The target was L-dopachrome isomerase from Panagrolaimidae.

Target sequence: MPVVVFSTDRQLPKEFDQKFVEFLGKTLNKPPENIFVKINDNQRLTLGGTQSPQGTAILEIKAVGIFNPVSNAEFSQKISEHLSEEIQIPPQRILIEFIDLNPSFVGKAGTTIEKLLSRQ

Starting minibinder sequence: SLRREVLDNHALVMRAMRAFLRKAGGEGEPTAEEEPFAPLSPPEMQEVVEEILARARRLDAALEERGVDDAEAKRLAKNTIEVSETQLSI

The predicted pose of the binder on its target:
Amino acid sequence: MPVVVFSTDRQLPKEFDQKFVEFLGKTLNKPPENIFVKINDNQRLTLGGTQSPQGTAILEIKAVGIFNPVSNAEFSQKISEHLSEEIQIPPQRILIEFIDLNPSFVGKAGTTIEKLLSRQ
Amino acid sequence: SLRREVLDNHALVMRAMRAFLRKAGGEGEPTAEEEPFAPLSPPEMQEVVEEILARARRLDAALEERGVDDAEAKRLAKNTIEVSETQLSI
Repeated sequence: MPVVVFSTDRQLPKEFDQKFVEFLGKTLNKPPENIFVKINDNQRLTLGGTQSPQGTAILEIKAVGIFNPVSNAEFSQKISEHLSEEIQIPPQRILIEFIDLNPSFVGKAGTTIEKLLSRQ
Repeated sequence: SLRREVLDNHALVMRAMRAFLRKAGGEGEPTAEEEPFAPLSPPEMQEVVEEILARARRLDAALEERGVDDAEAKRLAKNTIEVSETQLSI
């Protein structure tokens, strides 16, 4: 169950949220209904202390067991292309953090993912 | 027998989950029973878990249809389904 926090200085249309969740589901190979997304638009963002009319974005993707160097490069390419197409932010101003979560440090359903997967 | 198939499928999902958890938790080298699962990519693991889930659903339905009086087999078939669905959801 990926947890995604997306922050941008652009104002986003209402239909962006649904399209983004569907895109993430396809890209991460996860059902969209299992993806938590927090979206922060209209944020004051700088790169090197500078704002840009072209826009800026920071994306945090937290998940268990889907991240490695090869897949992360592919995710970054696909996500940057999607954001450039949808909201015209140049890829050079998009930063993506891939955060690999330990299953024992993720709580779900009143327990941990480690417990849910090891419980017989 | 249905019981043997249920037990084998359950053992398979539990080995796959131990391998998955060890890799995701950074807990050292895989054990011998985990080694077949350790090199699997996330999509390959998903395919394996989907096959286990489909088999568990068929076995659970077969146990119900035949009225099998084996509480352990019924429990393990359902546990296999639950574990598989959980892994595919995360």

Every structure described here, and every gain, loss or tie in binding, was computed rather than measured.

The first round made M17Q+Q46M+S89E. Binder Met17 had packed against target Leu117, binder Gln46 had hydrogen-bonded to target Asn29, and binder Ser89 had grazed target Met1 and Asn34. The model predicted impaired binding, so the starting design remained the current lead. No reliable pose emerged. Making a hydrophobic contact polar or removing a hydrogen-bonding group could each have been costly, but the effects were inseparable.

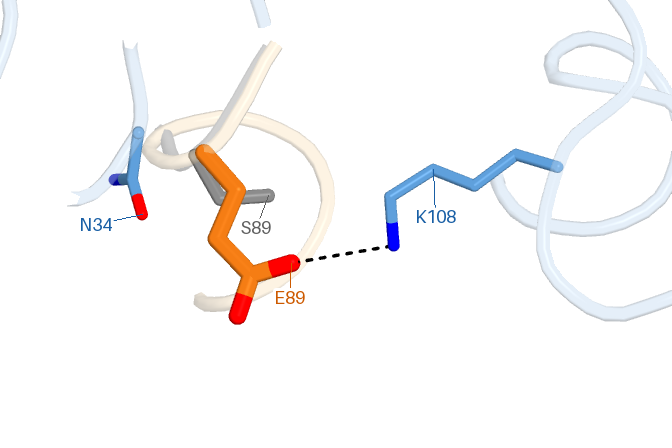
S89E near target Asn34 and Lys108, with the old side chain in gray, the new one in orange and target residues in blue. Each close-up shows one of several predicted models, with close polar atoms joined by dashes; only those that persist from model to model count as bonds in the text.

In A24F+T86F+S89H, binder Ala24 had rested on target Pro103 and binder Thr86 on target Leu116 and Leu117, while binder Ser89 sat at the margin. The computed effect on binding was strongly unfavorable. The complex could not be placed with confidence, perhaps because aromatic rings crowded sites that had held small side chains.

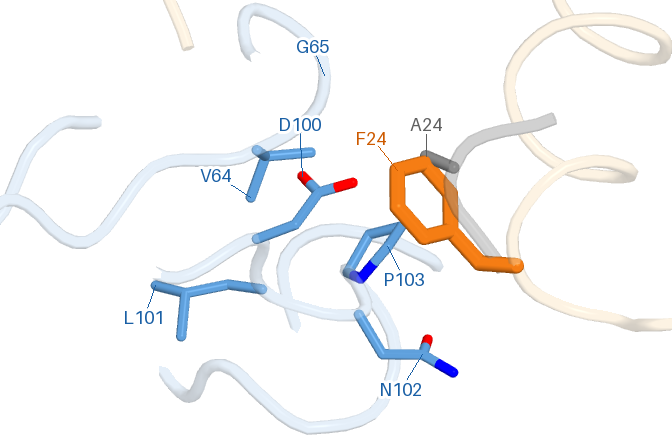
A24F with target Val64, Gly65 and Asp100 through Pro103.

M14R changed a residue in the binder's first helix that lay against target Ser118 and Gln120. The model expected essentially unaltered binding, and the change was not kept. Arginine still met target Gln120 and hydrogen-bonded to the backbone of Ser118, apparently an even trade.

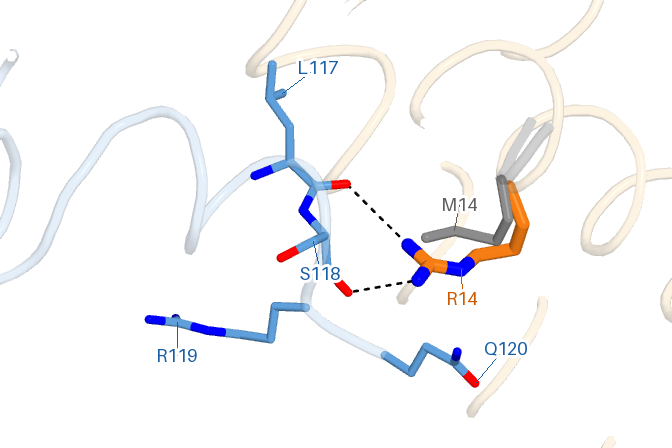
M14R with target Leu117 through Gln120.

I90W replaced the binder's terminal isoleucine, which packed on target Ile113 and hydrogen-bonded through its backbone to target Met1 and Lys30. Predicted binding weakened. Tryptophan touched target Met1, Val106, Lys108 and Ile113 and kept the bond to Lys30, but the backbone pairing with Met1 disappeared. The larger ring may have pulled the terminus out of position.

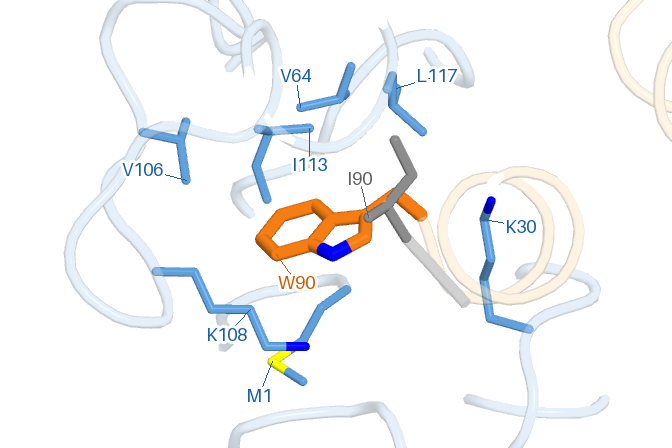
I90W with target Met1, Lys30, Val106, Lys108 and Ile113.

L21M altered a first-helix leucine nestled against target Pro103, Glu114 and Leu117. The modelled effect on binding was unfavorable. Methionine reached the same partners, although binder Met14 lost target Ser118 and binder Arg75 lost its hydrogen bond to the backbone of target Gln120. Branched leucine plausibly filled the site better than a flexible, linear chain.

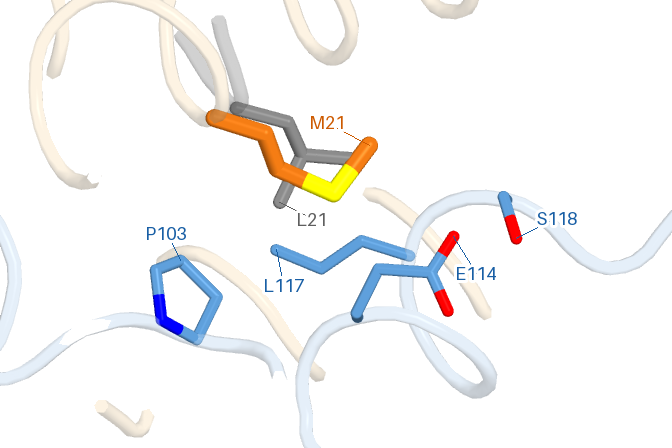
L21M with target Pro103, Glu114, Leu117 and Ser118.

N79D concerned an asparagine in the binder's fourth helix that bonded to the backbone of target Arg119 and leaned on Gln120. Binding was expected to stay about level, and the current lead stood. Aspartate formed a salt bridge with target Arg119, which binder Met14 and Val83 now also touched, but binder His10, Met14 and Arg75 let go of target Gln120. Gains and losses seemed to cancel.

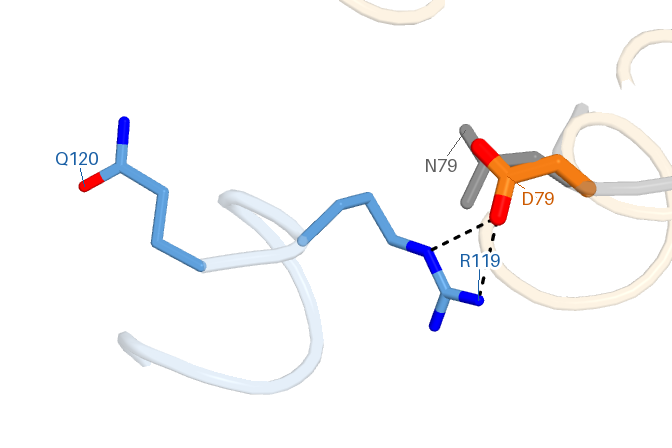
N79D with target Arg119 and Gln120.

P43D replaced a proline in the binder's third helix that had no consistent target contact. The model predicted improved binding, and this design became the current lead. Aspartate accepted a hydrogen bond from target Asn29, a polar link that proline's side chain could not make. This probably outweighed losing the bond from binder Arg75 to target Gln120.

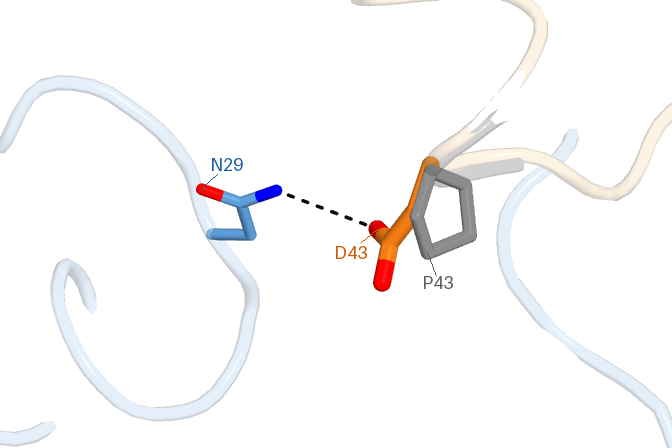
P43D with target Asn29.

The next round made G25L+Q87W+L88D. Binder Gly25 had skimmed target Asn102 and Pro103, binder Gln87 had packed on target Leu117, and binder Leu88 had brushed target Pro31 and Asn34. The computed effect on binding was unfavorable. The new leucine settled on target Pro103 and binder Ser89 bonded to target Lys108, but the tryptophan scarcely reached target Leu117 and the aspartate only grazed target Asn34. Looser packing on Leu117 was one possible cause.

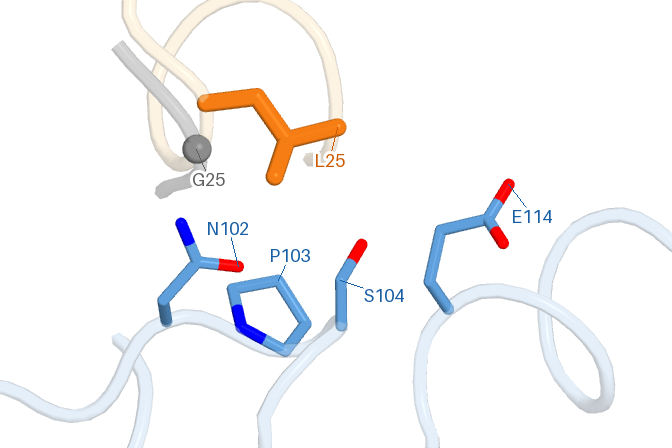
G25L with target Asn102, Pro103, Ser104 and Glu114.

L88F changed that same peripheral binder leucine, near target Pro31 and Asn34, on its own. The model expected greatly diminished binding. It found no dependable pose, and leucine's faint contacts did not explain such sensitivity.

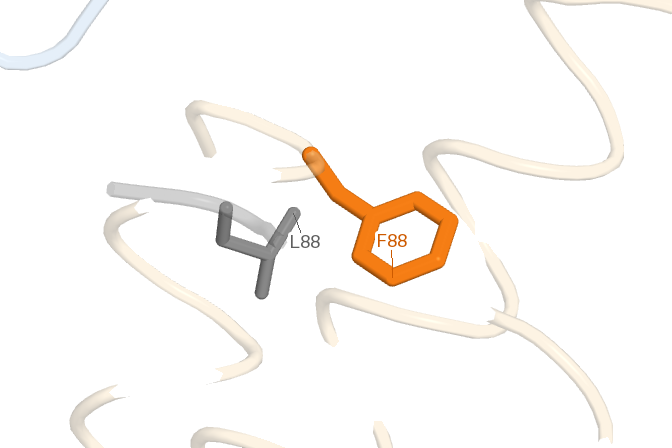
L88F, with no target residue close enough to be drawn.

In V13L+G25A+Q46K, binder Val13 had lacked a steady target partner, binder Gly25 had skimmed target Asn102 and Pro103, and binder Gln46 by now only brushed target Asn29. Predicted binding improved, and all three changes entered the current lead. Lysine packed against target Asn29 and hydrogen-bonded to it, while the leucine and alanine added no direct contact. Binder Arg75 regained target Gln120 and binder Ile90 reached target Lys108, though binder Met14 lost target Ser118. The lysine's bond or alanine's preference for helices may have helped, but neither was tested alone.

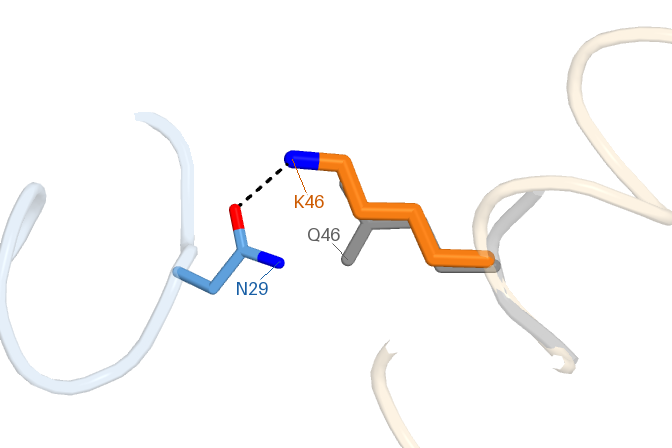
Q46K with target Asn29.

M14R was then tried in the new lead, where binder Met14 packed only on target Gln120. The modelled effect on binding was neutral, and methionine stayed. Arginine preserved that contact, suggesting that the site could accommodate a charge without profiting from it.

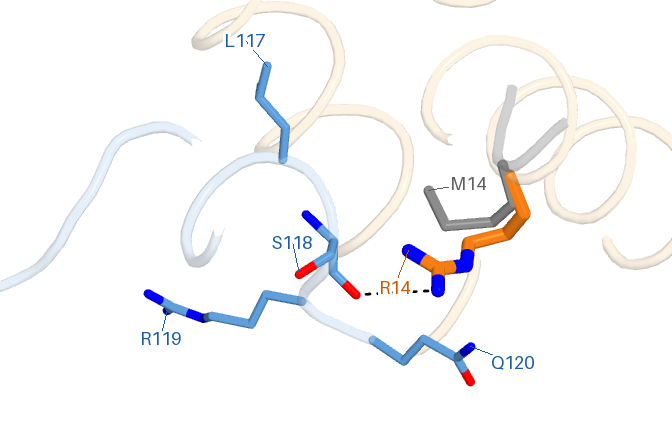
M14R with target Leu117 through Gln120.

Q87F changed the fourth-helix glutamine lying on target Leu117. The model expected improved binding, and the variant became the current lead. Phenylalanine kept the same partner, while binder Lys46 packed less against target Asn29. A nonpolar ring probably suited the leucine better than an amide did. The bulkier tryptophan tried earlier may have fitted less well, although its companion changes clouded the comparison.

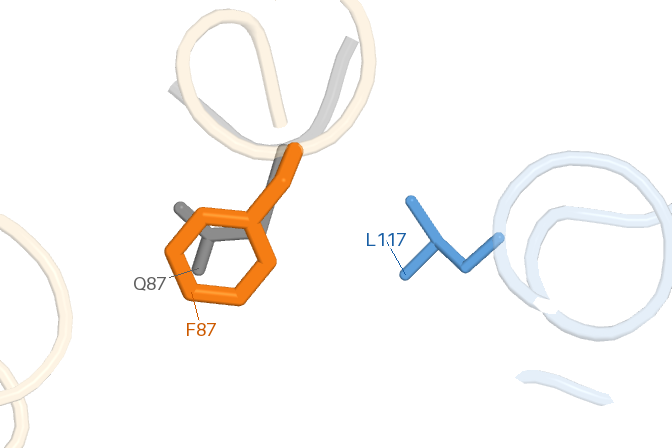
Q87F with target Leu117.

A25P replaced the first-helix alanine that lightly touched target Asn102 and Pro103. The prediction was for impaired binding. Proline made no lasting contact and binder Ala24 slipped off target Pro103, although binder Ile90 gained target Val64. Lacking a backbone amide hydrogen, proline may have distorted the helix there.

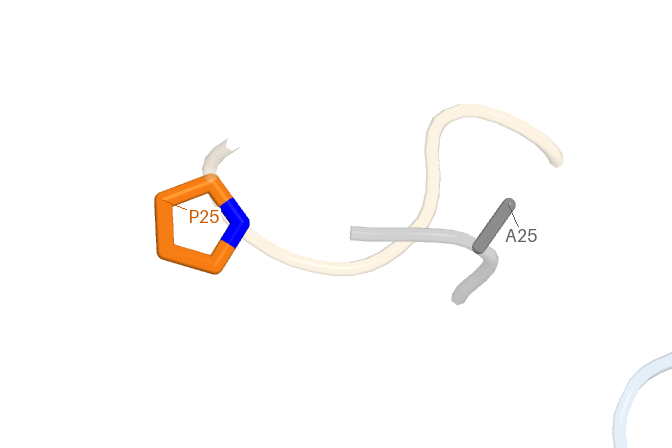
A25P, with the old binder laid onto the new pose and no target residue close enough to be drawn.

In F20L+F87P+L88I, binder Phe20 had covered target Val64, Gly65 and Leu117, binder Phe87 had packed on target Leu117, and binder Leu88 had grazed target Pro31 and Asn34. The computed effect on binding was severely unfavorable. No trustworthy pose was obtained. Removing both rings from target Leu117 and putting proline into a helix were plausible causes, though blame could not be apportioned.

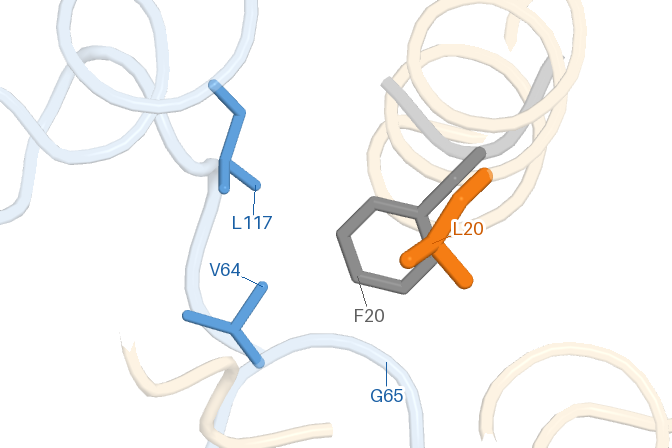
F20L with target Val64, Gly65 and Leu117, the variant laid onto the earlier design's pose.

F20A removed only the binder ring that spanned target Val64, Gly65 and Leu117. The model expected sharply diminished binding. Alanine held none of these contacts, implying that the ring was a principal hydrophobic anchor.

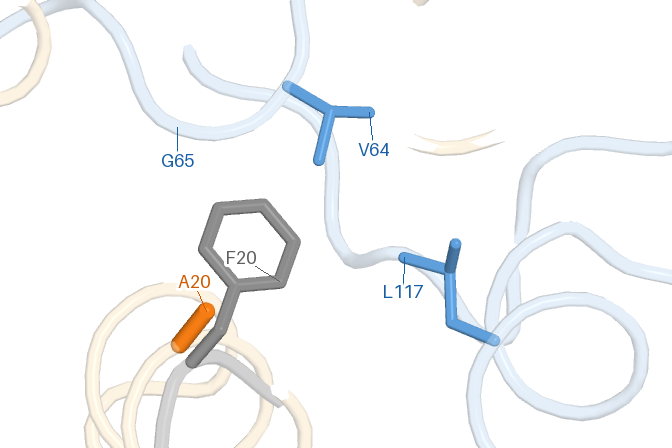
F20A with target Val64, Gly65 and Leu117.

M14S shortened the binder side chain resting on target Gln120. Predicted binding was essentially unaltered, and the current lead was retained. Serine hardly reached target Gln120, binder Asn79 lost its bond to target Arg119, and binder Lys46 packed on target Asn29 again. Together with the arginine results, this suggested that position 14 contributed little.

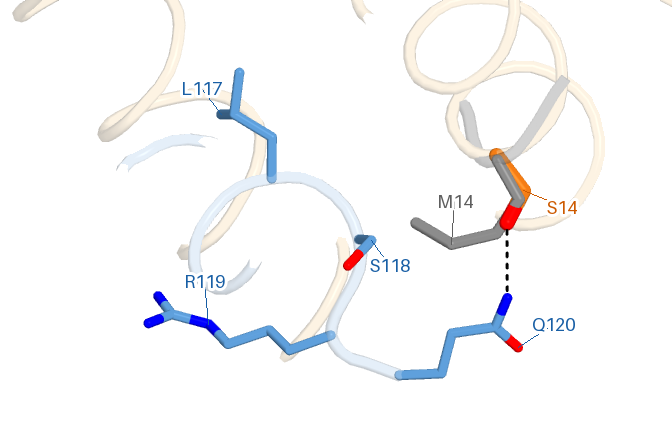
M14S with target Leu117 through Gln120.

The best design overall carried V13L+G25A+P43D+Q46K+Q87F. It had a confidently modelled interface and was predicted to bind far better than the starting design.

Final sequence: SLRREVLDNHALLMRAMRAFLRKAAGEGEPTAEEEPFAPLSPDEMKEVVEEILARARRLDAALEERGVDDAEAKRLAKNTIEVSETFLSI

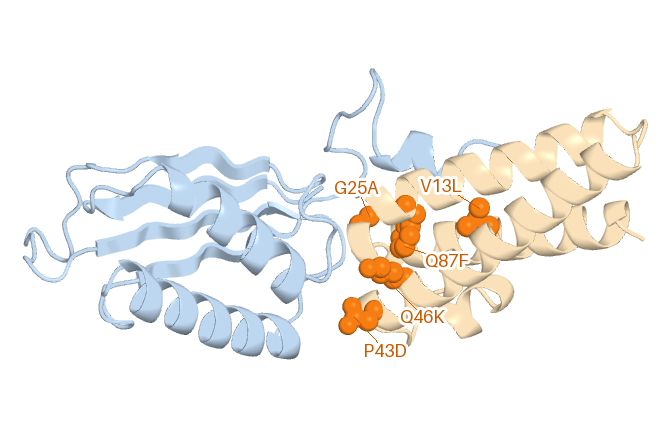
The final complex, with the target in pale blue, the binder in pale orange and side chains that differ from the start as orange spheres.

The predictions favored a close hydrophobic fit around target Leu117, supplied by binder Met17, Phe20, Leu21, Val83, Thr86 and Phe87. Single changes supported phenylalanine at binder positions 20 and 87 and leucine at 21. Target Asn29 was best served by hydrogen-bonding partners, binder Asp43 and, less certainly, Lys46. Binder Ile90 suited target Ile113 while pairing its backbone with target Met1. Binder Arg75, Asn79 and Glu82 made polar links to target Arg119 and Gln120, but changes nearby, at binder positions 14 and 79, were neutral.

On the binder, the predictions argued against shrinking Phe20 and against proline at 25, phenylalanine at 88 or tryptophan at 90. Combined changes also cast doubt on a polar residue at 17 and on bulky rings at 24 and 86.